The target is a bacterial acyl carrier protein.

Target sequence: MITESNRRVVKYMDEIFNKVKKIVADQLSVNEADVQIDSTFIDDLGADSLDIVELIMAFEEEFEIEIPDDAAEKIKTVKDAVDYIEKQK

Starting nanobody, numbered sequentially along the chain: EVQLVESGGGVVQPGGSLRLSCVASRILFDDDVMAWYRQTPGNQRDWLATISRHGVTVYADSVKGRFTVSRDNAKNTVYLQMNSLRPEDTALYYCRDDDYDYWGQGTLVTVSS

Backbone model:
Amino acid sequence: MITESNRRVVKYMDEIFNKVKKIVADQLSVNEADVQIDSTFIDDLGADSLDIVELIMAFEEEFEIEIPDDAAEKIKTVKDAVDYIEKQK
Amino acid sequence: EVQLVESGGGVVQPGGSLRLSCVASRILFDDDVMAWYRQTPGNQRDWLATISRHGVTVYADSVKGRFTVSRDNAKNTVYLQMNSLRPEDTALYYCRDDDYDYWGQGTLVTVSS
Repeated sequence: MITESNRRVVKYMDEIFNKVKKIVADQLSVNEADVQIDSTFIDDLGADSLDIVELIMAFEEEFEIEIPDDAAEKIKTVKDAVDYIEKQK
Repeated sequence: EVQLVESGGGVVQPGGSLRLSCVASRILFDDDVMAWYRQTPGNQRDWLATISRHGVTVYADSVKGRFTVSRDNAKNTVYLQMNSLRPEDTALYYCRDDDYDYWGQGTLVTVSS
């Protein structure tokens, strides 16, 4: 039975989301309320390509991880970032 | 005194879709991790999906890609969208508040021609 494990995973991912949300809102100058788990960085949040590079670097710093270029290329939504970070920790 | 009330169950043909709702009676919902389970006669309840307060989700392999859980915190409601339904999806579906171990009464889904 993995019910407690799933609850723990979801809560841990939610904690990651909360940190990601704050970074994104600060870097892109948007309200935290507008940053949702399914938000796209470019289309929904208005990021340009330089913003994306800066976001990736901020995620690397906050979570003390490395995000290689091939992984960074796949990070298009807030959920993508949360999923990648969760897998590294 | 938190009550969870599931609805939206019914009879549907294989390949069909249903949307289940779970309404919570009190404000506990915003902070709570919510989940969906199902149960067939003679078996324990099977976990299907879990959703955080911010909409982060995890799914059982058996339903991944076919079922989607979402929530509307303003309405204290969690949804389960079920697509591509199969006869083996026939079960009593329960909503659960995983943080406080509250369960709803269940809503019956029957997938049959």

All structures and binding effects described here, however reasonable they seem, are computed predictions and have not been measured.

Trial 1 applies Val56→Phe/Asp98→Ser to the starting nanobody and yields a far better predicted binder. In CDR2, Val56 reaches only target Met13 and Ile37, whereas the phenyl ring also covers target Asp14, Phe17 and Val82. In CDR3, Ser98 lies against target Arg7, as the aspartate does. Binder His54 gives up a hydrogen bond to target Asp14, while the backbone of binder Arg53 gains one. Fuller coverage of a mostly hydrophobic patch is the likely benefit, although the edits are not tested separately. Both are carried forward in the running best.

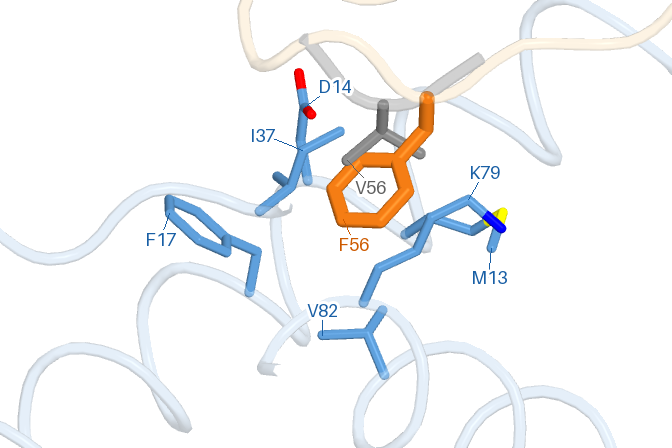
Val56→Phe beside target Met13, Phe17, Ile37 and Val82, with the old side chain gray, the new one orange and target residues blue. Only one of the repeated predictions is pictured each time, with dashes for its possible hydrogen bonds; the text counts only contacts that most of the models share.

In trial 2, Arg53→Asn/Phe56→Val is expected to give a much weaker binder than the running best. The variant cannot be placed reliably on the target, so its contacts are unknown. Returning to valine presumably forfeits the ring's wider reach, and replacing Arg53 may disturb its backbone hydrogen bond to target Asp14.

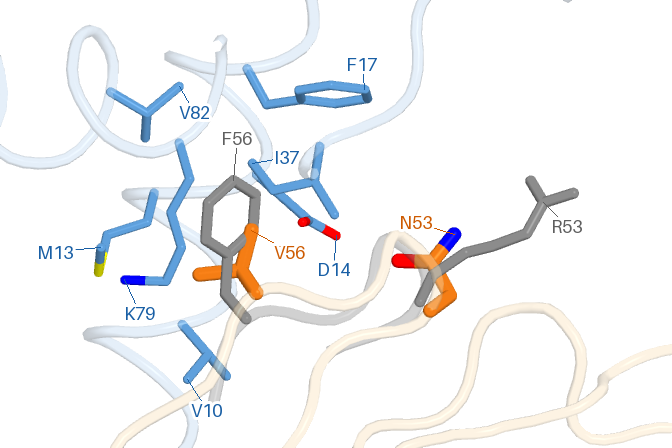
Arg53→Asn/Phe56→Val with target Met13, Asp14, Phe17 and Ile37.

Trial 3, Phe56→Ile/Arg96→Thr, produces a far poorer predicted binder, again without a dependable model of the complex. Isoleucine is hydrophobic but lacks the broad, flat face of phenylalanine. Arg96 in CDR3 only grazes target Thr3, though it could matter to the shape of its own loop.

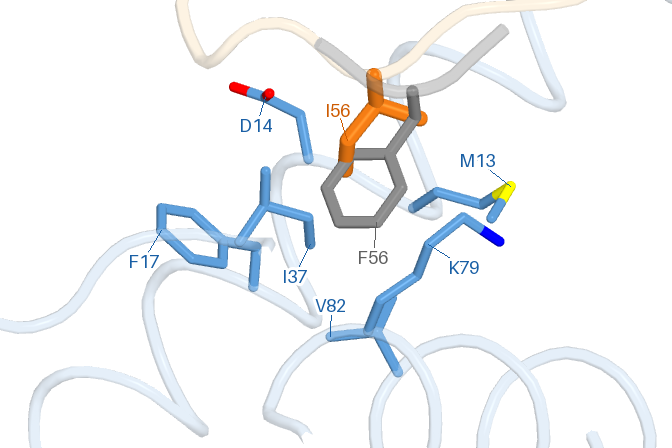
Phe56→Ile with target Met13, Phe17, Ile37 and Val82.

With Ser52→Thr/Ser98→Pro, the trial 4 design is expected to be a much weaker binder. Its position on the target is uncertain. In the running best, Ser52 in CDR2 touches target Val10 and hydrogen-bonds to target Asp14, and there may be no room for an extra methyl group. Proline could also distort CDR3 where Ser98 meets target Arg7.

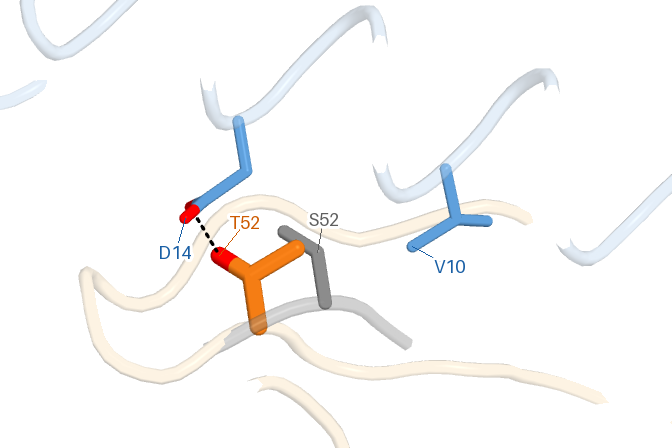
Ser52→Thr with target Val10 and Asp14.

Trial 5 introduces Phe56→Leu/Val58→Trp, and the result is a far poorer predicted binder. Leu56 keeps contact with target Met13, Phe17 and Ile37 but loses Asp14 and Val82. Trp58 rests on target Val10, whereas Val58 meets target Asn6. The whole nanobody shifts, and its framework residues Tyr37 and Trp47 part from target Thr3 and Asn6, respectively. Less bulk at one position and more at the other may unseat it.

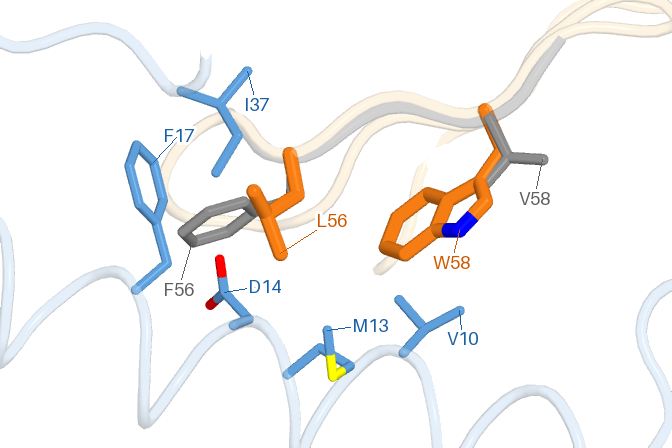
Phe56→Leu/Val58→Trp near target Val10, Met13, Phe17 and Ile37, with the old binder superimposed on the new pose.

Thr57→Arg/Asp99→Val, in trial 6, is expected to make a much weaker binder. Position 57 only brushes target Val10 with either side chain. Asp99 in CDR3, however, forms salt bridges with target Arg7 and Lys11, and valine retains just a marginal contact with that arginine. Binder Val33 also loses touch with target Lys11. Leaving these positive charges without their acidic partner is the most plausible cost.

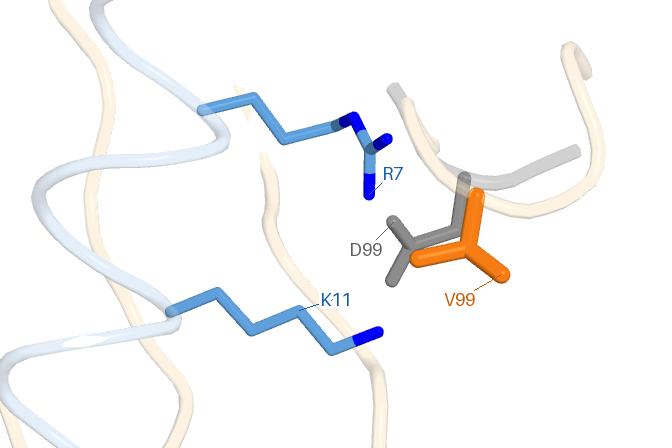
Asp99→Val with target Arg7 and Lys11.

Trial 7 tests Thr57→Asp/Ser98→Asn and gives a poorer predicted binder. Asp57 makes no consistent contact, where threonine skims target Val10. Asn98 stays against target Arg7, and binder Val58 picks up target Val10. These small differences do not explain the decline.

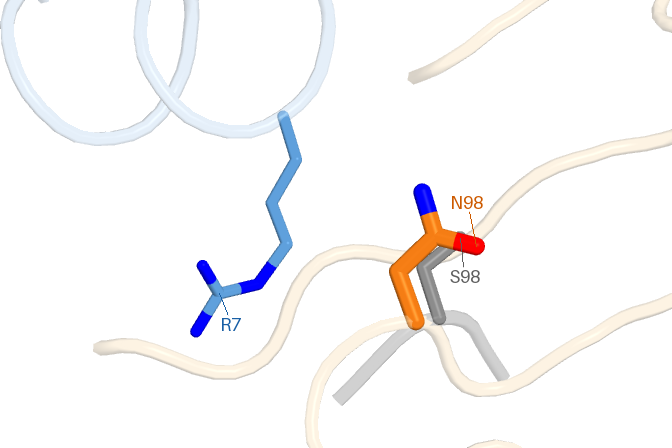
Ser98→Asn beside target Arg7.

In trial 8, Gly55→Arg/Phe56→Tyr makes a far poorer predicted binder. Arg55 hydrogen-bonds to target Gln36, replacing glycine's faint contact with target Ile37. Tyr56 hydrogen-bonds to target Asp83 and touches Lys79, keeping Met13 and Ile37 but leaving Asp14, Phe17 and Val82. Binder Trp47 and Ser98 also lose target Thr3 and Arg7, respectively. The hydroxyl may draw the ring away from the hydrophobic patch, or the loop may need glycine's flexibility; the new hydrogen bonds apparently do not compensate.

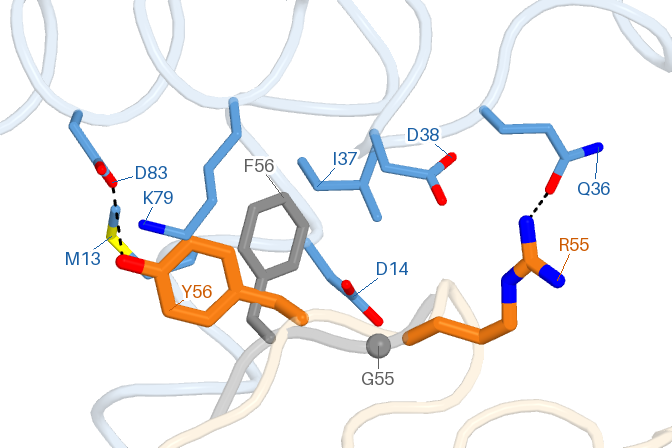
Gly55→Arg/Phe56→Tyr with target Gln36, Ile37, Lys79 and Asp83.

The trial 9 variant, His54→Ile/Phe56→Met, is expected to be a much weaker binder. Ile54 still lies against target Asp14 and Phe17, but the backbone hydrogen bonds from binder positions 53 and 54 to that aspartate disappear. Met56 covers much of the ring's footprint yet misses target Val82. A looser hold by CDR2 probably outweighs the contacts gained elsewhere.

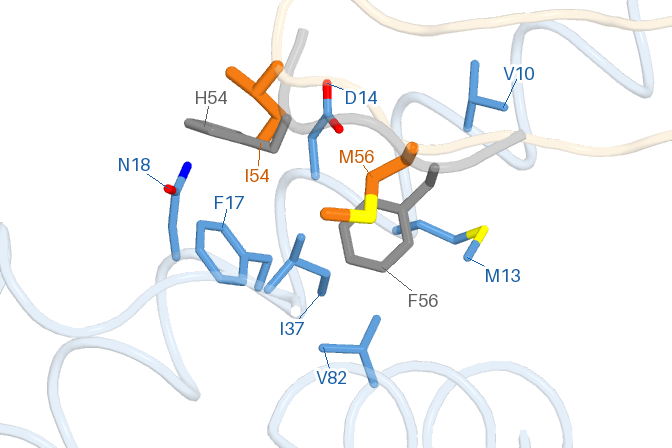
His54→Ile/Phe56→Met with target Met13, Asp14, Phe17 and Val82.

Trial 10 combines Val58→His/Asp99→Ser into a far poorer predicted binder. No trustworthy bound arrangement emerges. Uncharged serine cannot reproduce the salt bridges to target Arg7 and Lys11, which is consistent with trial 6, although a cost from histidine near target Asn6 cannot be excluded.

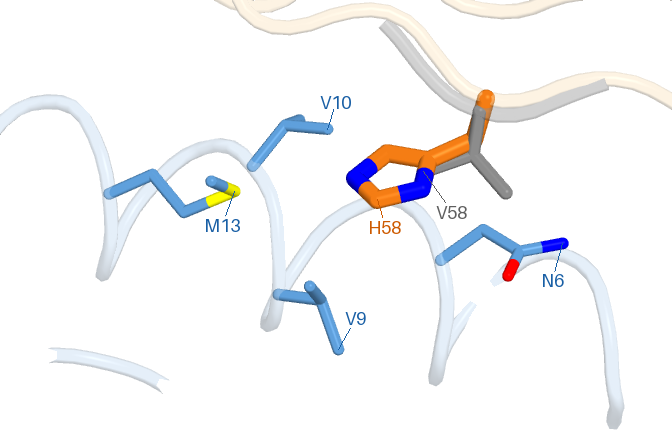
Val58→His near target Asn6, Val9 and Val10, with the variant superimposed on the earlier design's pose.

For Phe56→Leu/Asp99→Ser, in trial 11, the expectation is a much weaker binder. The complex is too uncertain to assign new contacts. The edits remove both the ring on the hydrophobic patch and the charge facing target Arg7 and Lys11, so two separate parts of the interface probably suffer.

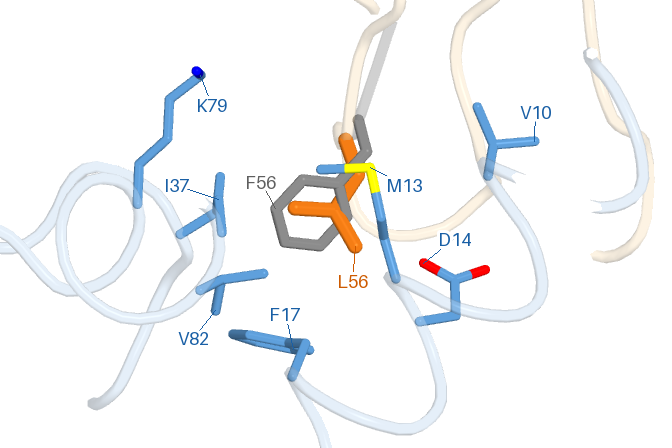
Phe56→Leu with target Met13, Phe17, Ile37 and Val82.

Trial 12, Ser52→His/Phe56→Arg, gives a far poorer predicted binder, with no well-defined placement on the target. Histidine may be too large for serine's site beside target Val10 and Asp14, while arginine would bring a charge to the largely nonpolar surface that Phe56 covers.

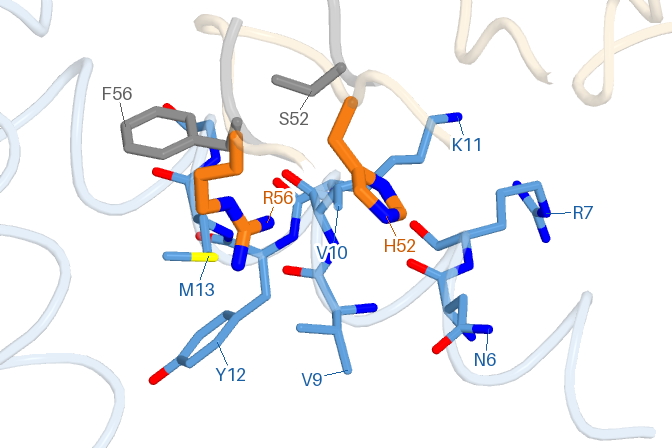
Ser52→His/Phe56→Arg near target Val10, Met13 and Asp14, with the variant superimposed on the earlier design's pose.

In trial 13, the His54→Arg/Phe56→Ile design is expected to be a much weaker binder. Arg54 keeps histidine's contacts and adds a salt bridge to target Asp14 and a hydrogen bond to target Asn18, but it sits close to the positive charge of target Lys21. Ile56 gains target Val10 and loses Val82, and the backbone of binder Arg53 no longer bonds to target Asp14. Charge repulsion, loss of the ring, or both may outweigh the added polar interactions.

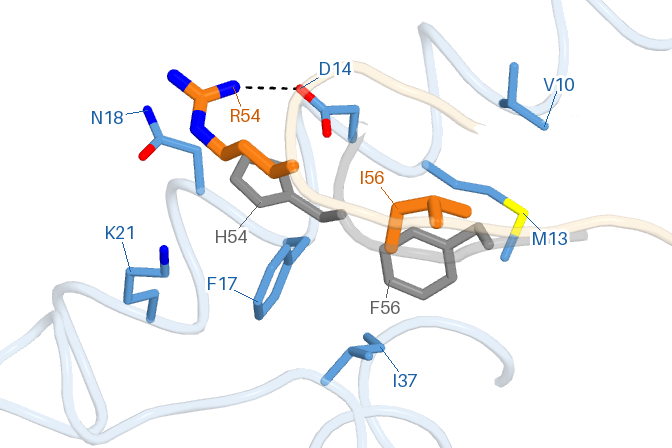
His54→Arg/Phe56→Ile with target Asp14, Phe17, Asn18, Lys21 and Ile37.

Trial 14 makes the CDR2 edits Thr50→Val/His54→Phe and yields a better predicted binder. Val50, with a methyl in place of threonine's hydroxyl, touches target Asn6 as well as Val10. Phe54 preserves the backbone hydrogen bond to target Asp14 and the contacts with Asp14 and Phe17, and extends to target Asn18. Binder Phe56 additionally reaches target Val10. More nonpolar surface, in side chains of similar shape, seems to improve the fit along the helix, though neither edit can be credited alone. Both join the running best.

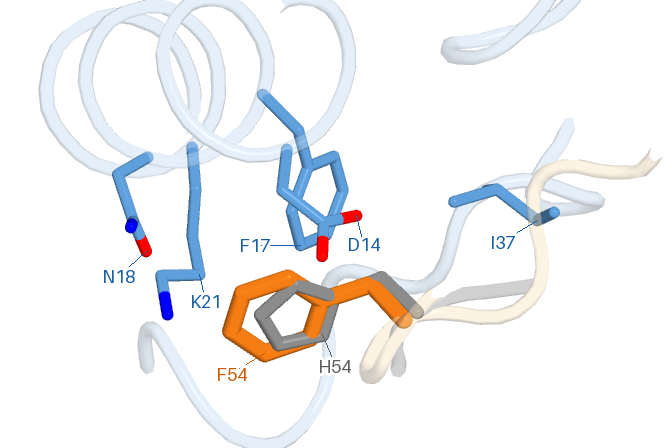
His54→Phe with target Asp14, Phe17 and Asn18.

With Phe54→Val/Phe56→Trp, trial 15 is expected to give a weaker binder than this new running best. Val54 retains the backbone hydrogen bond but trades target Asn18 for Ile37. Trp56 keeps all of phenylalanine's partners and adds target Lys79. The missing ring at position 54 may be responsible, or tryptophan may fit less comfortably despite its reach.

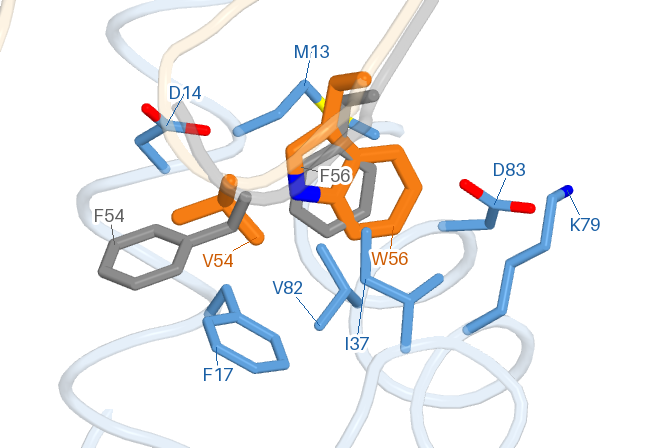
Phe54→Val/Phe56→Trp with target Asp14, Phe17, Ile37 and Lys79.

Trial 16 applies Asp31→Ser/Val58→Arg, producing a better predicted binder. In CDR1, Asp31 has only a glancing contact with target Lys11, and Ser31 has no persistent partner. Arg58 maintains valine's contact with target Asn6 and forms a salt bridge with target Glu86. That new charge pair is the likelier source of the gain, although it is not isolated. Both edits are kept.

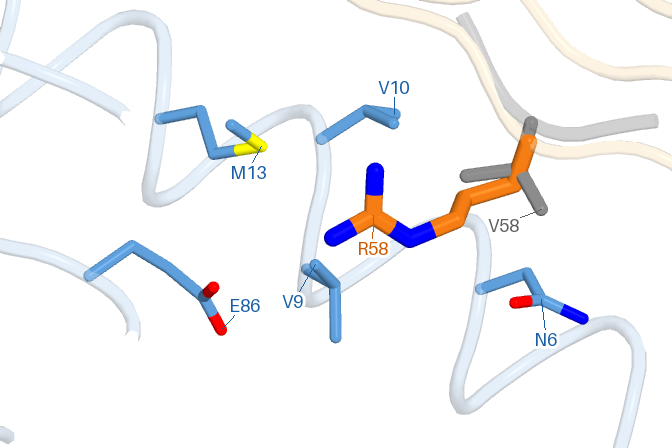
Val58→Arg with target Asn6, Val9 and Glu86.

The trial 16 design is the best overall and a far better predicted binder than the starting nanobody. It carries Asp31→Ser/Thr50→Val/His54→Phe/Val56→Phe/Val58→Arg/Asp98→Ser, and its interface is modelled with confidence.

Final sequence: EVQLVESGGGVVQPGGSLRLSCVASRILFDSDVMAWYRQTPGNQRDWLAVISRFGFTRYADSVKGRFTVSRDNAKNTVYLQMNSLRPEDTALYYCRDSDYDYWGQGTLVTVSS

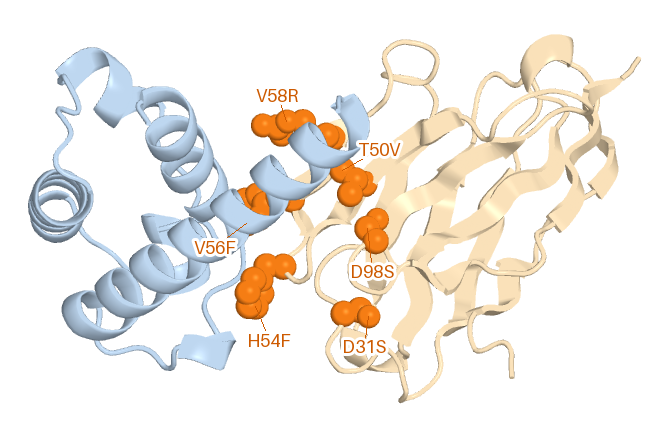
The whole final complex, with the target pale blue, the binder pale orange and side chains that differ from the start as orange spheres.

Against this target, the predictions favor a hydrophobic CDR2 flanked by complementary charges, with the caveat that every edit is tested as part of a pair. Binder position 56 is best served by phenylalanine, spanning target Val10, Met13, Asp14, Phe17, Ile37 and Val82. Binder Phe54 and Val50 extend the nonpolar face, while a small Ser52 and the backbone at binder positions 53 and 54 hydrogen-bond to target Asp14. On the flanks, the favored binder has an acidic residue at 99 for target Arg7 and Lys11, and an arginine at 58 for target Glu86. Binder Val33 and Trp47, never edited, provide further contact with the helix, as does Ser98.

The predictions disfavor designs that put aliphatic or polar side chains at binder position 56, neutralize Asp99, enlarge Ser52 or replace Ser98 with proline or asparagine. Extra hydrogen bonds and salt bridges do not rescue any variant lacking Phe56, so polar contacts appear most useful when they are added around an intact hydrophobic center.